# Minibinder design against a bacterial nucleotidyltransferase domain

The target was a bacterial polymerase beta nucleotidyltransferase domain-containing protein, possibly a single domain of it.

Target sequence: MDALDVVLRELRPILQARRARAAYLIGSRARGTAHSTSDIDLIIVAESERPVVERFKDYLAAIVASPVGVDLLVYTPDEFDRMVAEKQPFLAHALDGAKLVYEG

Starting binder, 88 residues: MIKLKKEYIFNSKKDLEKIFKIIDFFLKNKPDYKKLLKDYIKKNPVIVIILVYEVDGKNLYKATFLEGPYPLAQQFSFDPSVEKILNQ

Predicted complex (target, then binder):
């Protein structure tokens, strides 16, 4: 079973329960330059009551299920939309070649 | 069970060299992102928060790089050798 398949299987019910707007696969796996052991890099767009550094806790089941490292950034819709509008360089870099893997 | 054990906070205005070592540690396998982040931090104030969690008897190290309220990068490691950087 592919590591991304494992992570997405665990992640999808969490995204549904939280009514996430979107999740994007980014990084080497999205660009097609990954090895089987490469990290899985994800951006999640969903509302959260948590401070930014704690938002990952809601997705921990997917992180711990992964056979490879997972880098997971959670933006609220307002944060994401603002960063896109401002052409924030890290989000612009991340989204170049990104693949939509969940849409609410 | 996950339990927060320790927190480190670094500011790019004061701790730039340590932050670069932290970037080298967490982003060693992502050279383009590493370069982008280092170049950005030279020009823009960034806060780095390292949280150490205990997960099933092991330490999980989580680095978050923030510009104001927005995360620029977030990386995880179970490798305790990062503590050599954090405790200096």
């Amino acid at each position: 079973m592919d590591a991304l398949d494992v992570v997405l299987r665990e992640l999808r019910p969490i995204l549904q329960a939280r009514r996430a707007r979107a999740a994007y696969l980014i990084g080497s796996r999205a660009r097609g330059t990954a090895h089987s052991t490469s990290d899985i890099d994800l951006i999640i767009v969903a509302e959260s009551e948590r401070p930014v550094v704690e938002r990952f806790k809601d997705y921990l089941a997917a992180i711990v299920a992964s056979p490879v490292g997972v880098d997971l950034l959670v933006y609220t819709p307002d944060e994401f939309d603002r960063m896109v509008a401002e052409k924030q360089p890290f989000l612009a870099h991340a989204l170049d070649g990104a693949k939509l893997v969940y849409e609410g | 069970m996950i339990k927060l054990k320790k927190e480190y906070i670094f500011n790019s205005k004061k701790d730039l060299e340590k932050i670069f070592k932290i970037i080298d540690f967490f982003l060693k396998n992502k050279p383009d992102y590493k370069k982008l982040l280092k170049d950005y931090i030279k020009k823009n104030p960034v806060i780095v928060i390292i949280l150490v969690y205990e997960v099933d008897g092991k330490n999980l190290y989580k680095a978050t790089f923030l510009e104001g309220p927005y995360p620029l990068a977030q990386q995880f490691s179970f490798d305790p050798s990062v503590e050599k950087i954090l405790n200096q």

The target's site comprised a helical face bearing V52, V53 and F56, a strand running through D71, L73 and Y75, and a helical patch around F90 and H93. All structures and binding outcomes here came from computational prediction, not measurement.

## Strand 4 along the target's strand

The first variant combined Y70R, L72M and F76H in the binder's strand 4, and its predicted affinity about equalled that of the starting design. R70 traded a hydrogen bond to target R82 for a salt bridge with E86, M72 loosened against target F90, and H76 left target F56 to hydrogen-bond with D71. Polar gains may have offset lost packing. The swaps were not kept.

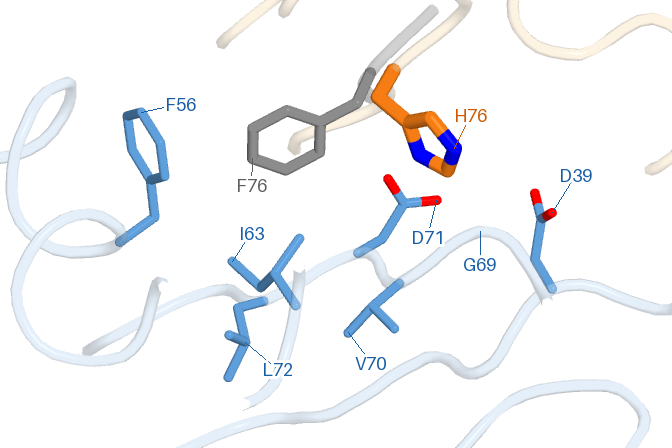
F76H near target F56, V70 and D71, with the old side chain gray, the new one orange and target residues blue. Dashes in these pictures mark polar contacts in a single prediction; only those that persist from model to model count as bonds in the text.

Y70W brought no real gain or loss in modelled binding and was set aside. The tyrosine had touched target E79, R82 and M83, whereas tryptophan kept only M83, suggesting that the hydrogen bond to R82 was dispensable.

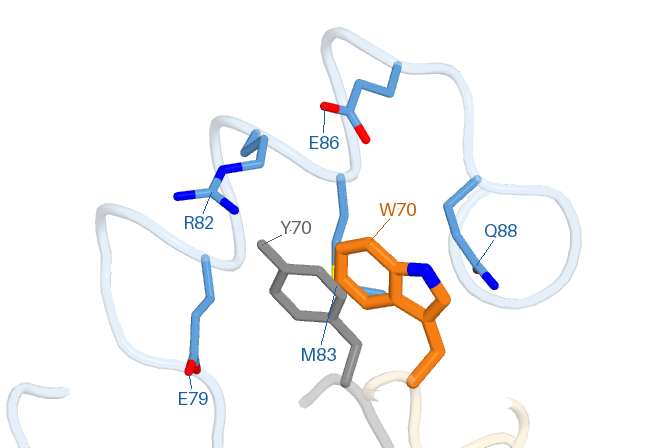
Y70W near target E79, R82 and M83.

With A73L, the predicted interaction gained strength over the starting design. Alanine had only grazed target L73, but the longer leucine reached F90, plausibly covering more of that nonpolar ring. Binder D32 also gained a salt bridge to target R31 and a hydrogen bond and packing with H93. This became the working design.

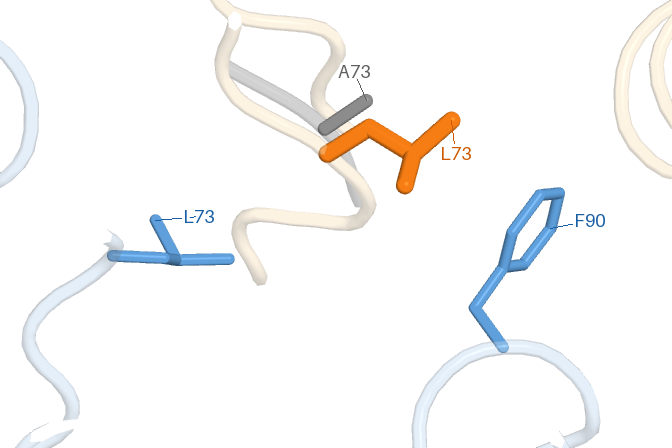
A73L beside target L73 and F90.

## Helix 2 and the F90 patch

The predicted affinity conferred by L37F, in helix 2, trailed that of the working design. Both side chains met target F90, but binder D32 lost its R31 salt bridge and its packing against H93. The bulkier ring may have shifted the helix.

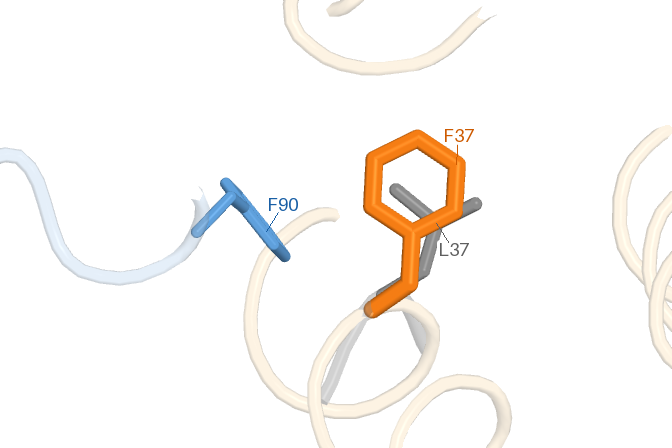
L37F against target F90.

Y33L, in the same helix, was also dropped for weaker predicted binding. Tyrosine had rested against target H93, while leucine met F90 instead, and binder D32 lost hold of both R31 and H93. The aromatic ring probably helped seat this end of the helix.

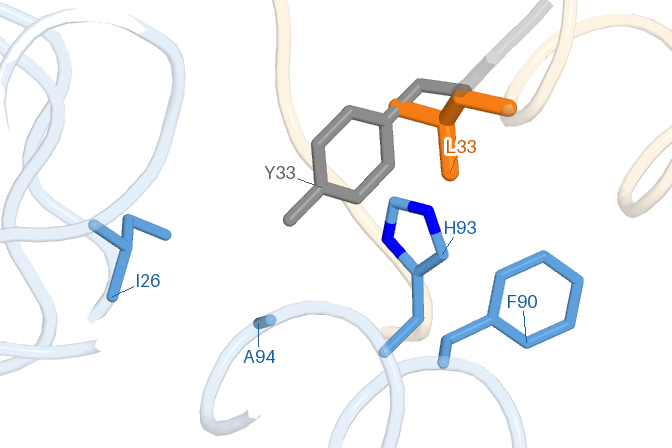
Y33L near target F90, H93 and A94.

With K30E, L36E and Q74R together, the modelled interaction lost a great deal of strength, and no reliable binding arrangement emerged. The binder's loop residue K30 had formed salt bridges with target D39, D41 and D71, which glutamate would be expected to repel. L36E put a charge where leucine had covered target F90 and H93, and Q74R replaced a strand 4 hydrogen bond donor to the target's L72 backbone. No swap could be singled out, and none was kept.

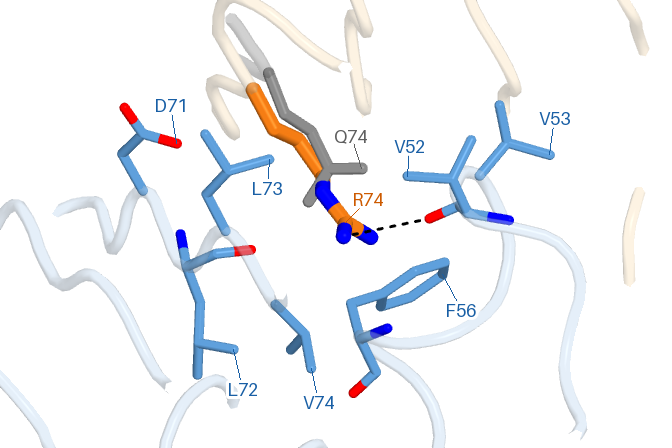
Q74R near target F56, D71, L72 and L73.

## The sheet and the target's central surface

The predicted affinity conferred by L51Q with F76K exceeded that of the working design. Q51, in strand 2, still touched target V53. K76 lay against target G69 and D71, giving up the phenylalanine's F56 contact and backbone hydrogen bond to D71. Lysine may suit this acidic neighborhood, but binder K30 lost its bridges to D39 and D71, so the contacts did not clearly explain the gain. Both swaps were carried forward.

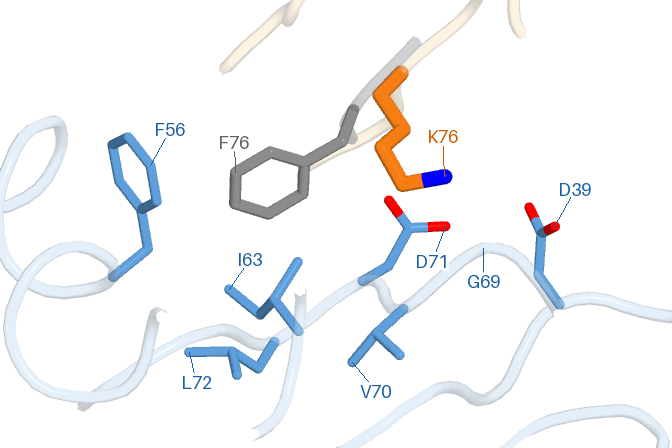
F76K near target F56, G69 and D71.

The I2V and P71V variant was dropped, with far worse predicted binding. Shortening residue 2, in strand 1, removed a faint contact with target L60. In strand 4, V71 kept the proline's contacts with target V52 and L73 and its backbone hydrogen bond to Y75, but no longer nestled against Y75.

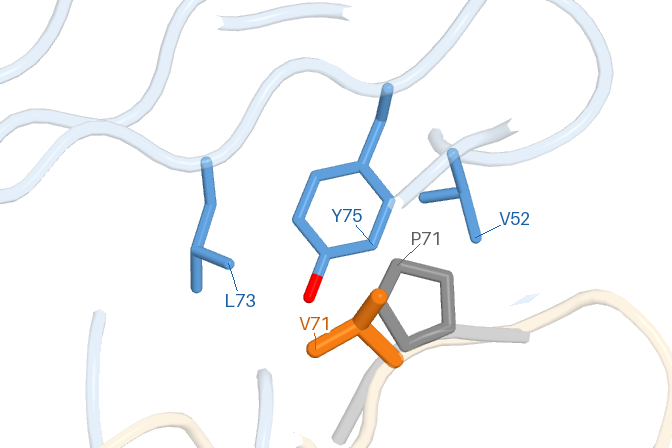
P71V beside target V52, L73 and Y75.

With L73V and Q74K in strand 4, the predicted interaction weakened sharply against the working design. V73 met target F90, where the leucine in this model only brushed target L73. K74 exchanged packing against target L73 for a hydrogen bond to the L72 backbone, and binder K62 lost its bond to the V53 backbone. These changes did not account for so large a loss, and the pair was discarded.

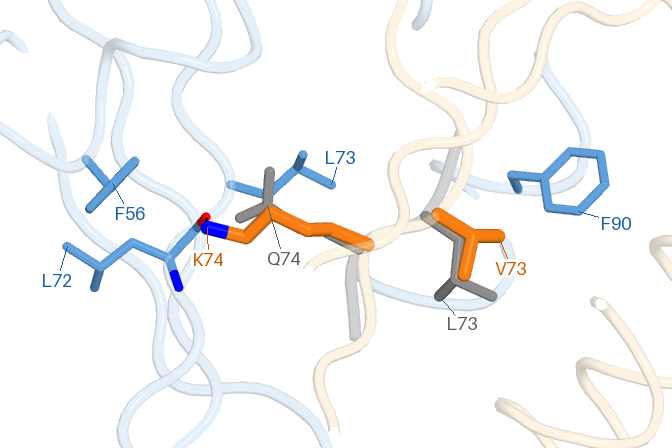
Q74K and L73V near target F56, L72, L73 and F90.

P71V alone gave a predicted affinity that trailed the working design's, and it was not kept. Packing against target Y75 again disappeared, so proline's ring may have fitted better in this setting. The milder loss suggested that I2V had contributed to the earlier one.

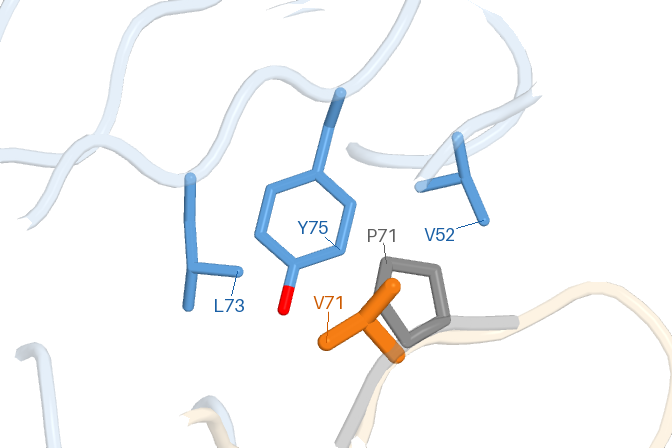
P71V on its own, beside target V52, L73 and Y75.

## Helix 2 and the rim near Q88

The L36F, Y40R and E67G variant was dropped: it was predicted to bind far worse and had no dependable placement on the target. In helix 2, L36 had covered target P89, F90 and H93, while Y40 had lain against P89 and F90 and hydrogen-bonded to Q88. E67, in strand 3, had only skimmed Q88. Added bulk, a charge on a nonpolar patch or a more flexible strand could each have been responsible.

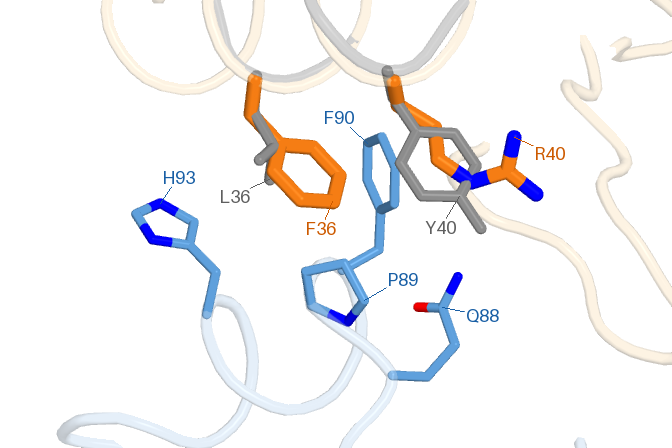
L36F and Y40R near target Q88, P89, F90 and H93, with the variant laid onto the earlier design's pose.

## Strands 3 and 4 and the following loop

With Q75L, in strand 4, the predicted interaction lost strength against the working design. Glutamine had lightly touched target D71, and leucine made no lasting contact. So faint a contact explained little, and the swap was not kept.

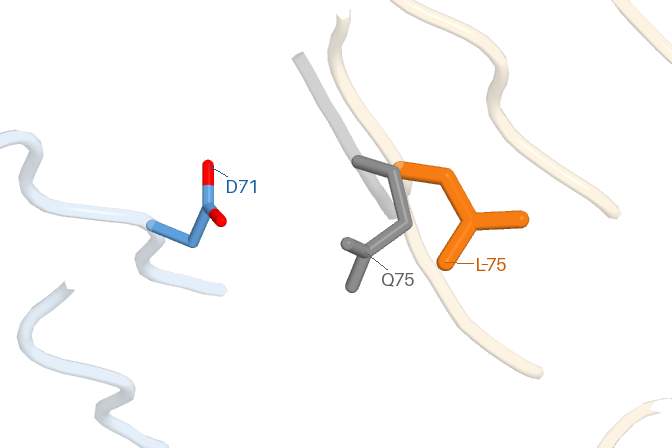
Q75L near target D71.

The predicted affinity conferred by K62V, P71V and Q75L together exceeded that of the working design. V62, in strand 3, stayed against target F56 but lost the lysine's hydrogen bond to the V53 backbone. V71 behaved as before, and L75 grazed target D71. Binder I2 regained F56 and K30 recovered its bridges to D39 and D71, while binder I49 and Q51 left V53.

Since P71V and Q75L had each hurt alone, K62V or an interplay among the swaps probably mattered. Valine favors strands and suits an aromatic neighbor, but K62V was never tried separately. All three were carried forward.

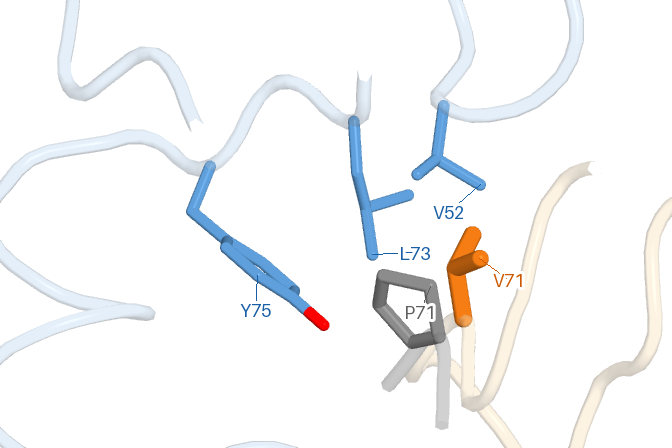
P71V in the triple variant, beside target V52, L73 and Y75.

F78Y, in the loop after strand 4, was a keeper, predicted to bind better than the working design. Phenylalanine had made no consistent contact, whereas tyrosine just reached target I63 and V64. Its hydroxyl may suit a partly exposed edge, though such light contact was thin evidence.

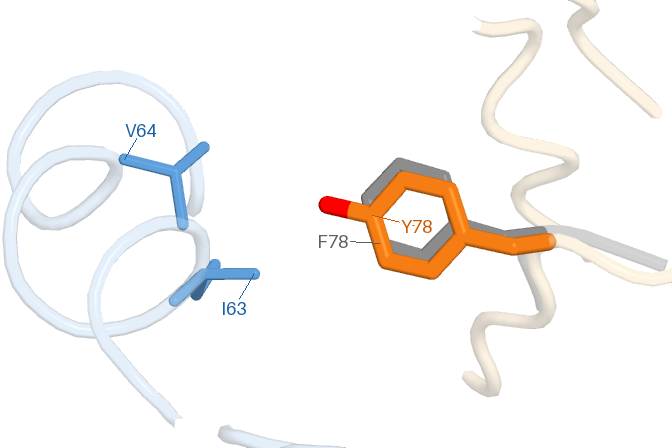
F78Y near target I63 and V64.

## Around F56 and F90

With I2F, Y70F and Q74W, the modelled interaction lost much strength against the working design. F2 kept target F56 and L60 but lost K57, and F70 added E79 to its R82 and M83 contacts. W74 gave up a hydrogen bond to the target's V53 backbone and spread across F56, D71, L72 and L73, while binder K76 lost F56. Crowding was plausible, but no swap was isolated and all were dropped.

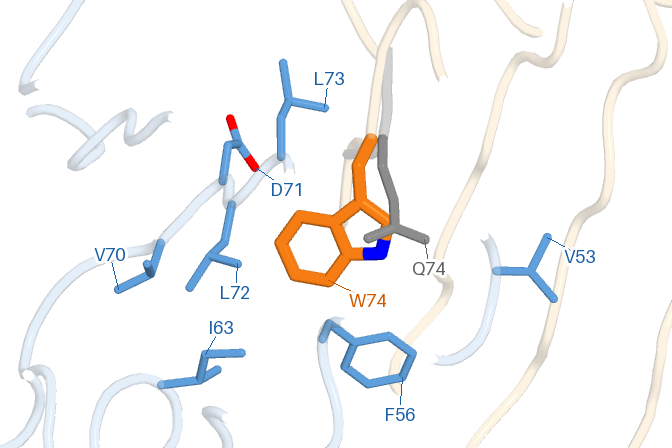
Q74W among target V53, F56, D71, L72 and L73.

The predicted affinity conferred by L37R trailed that of the working design, so leucine stayed. Arginine still touched target F90, but binder D32 lost H93 and Y33 lost A94. As with phenylalanine, a larger side chain here seemed to unsettle helix 2.

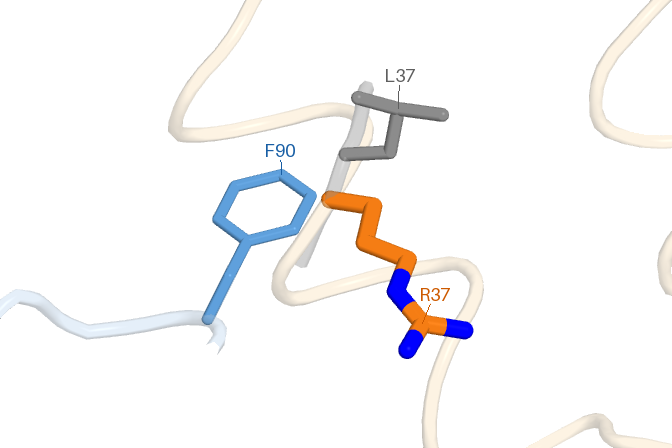
L37R against target F90.

## What the target wants

The best design carried L51Q, K62V, P71V, A73L, Q75L, F76K and F78Y. It had a confidently modelled interface and was predicted to bind far better than the starting design.

Final sequence: MIKLKKEYIFNSKKDLEKIFKIIDFFLKNKPDYKKLLKDYIKKNPVIVIIQVYEVDGKNLYVATFLEGPYVLLQLKSYDPSVEKILNQ

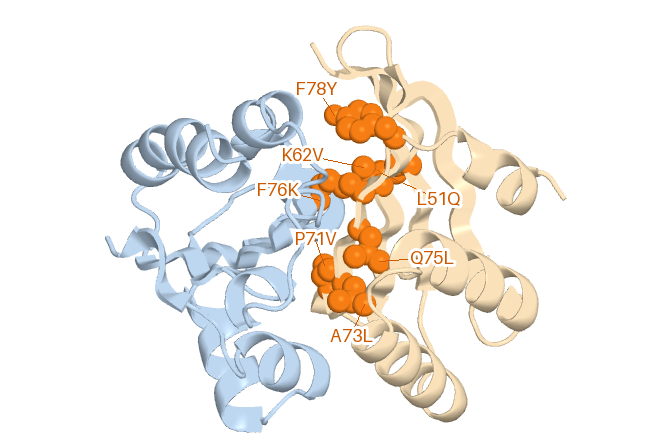
The final complex, with the target pale blue, the binder pale orange and side chains that differ from the start as orange spheres.

The predictions favored nonpolar cover for target F90 from binder L36, L37, Y40, L72 and L73, with Y33 and D32 engaging target H93. Target F56 was met by binder I2, Y53, V62 and K76. Binder K30 supplied positive charge to the target's D39, D41 and D71, while V71, Q74 and K76 hydrogen-bonded to the target. Tyrosine was preferred to phenylalanine at binder position 78, and position 70 tolerated tryptophan.

The predictions argued against larger side chains at binder position 37, leucine at 33, and V71 or L75 introduced alone. Every variant that changed I2, L36 or Q74 fared far worse, as did the one reversing K30's charge, though always alongside other swaps. Across variants, the models tended to favor keeping binder D32 seated against target R31 and H93.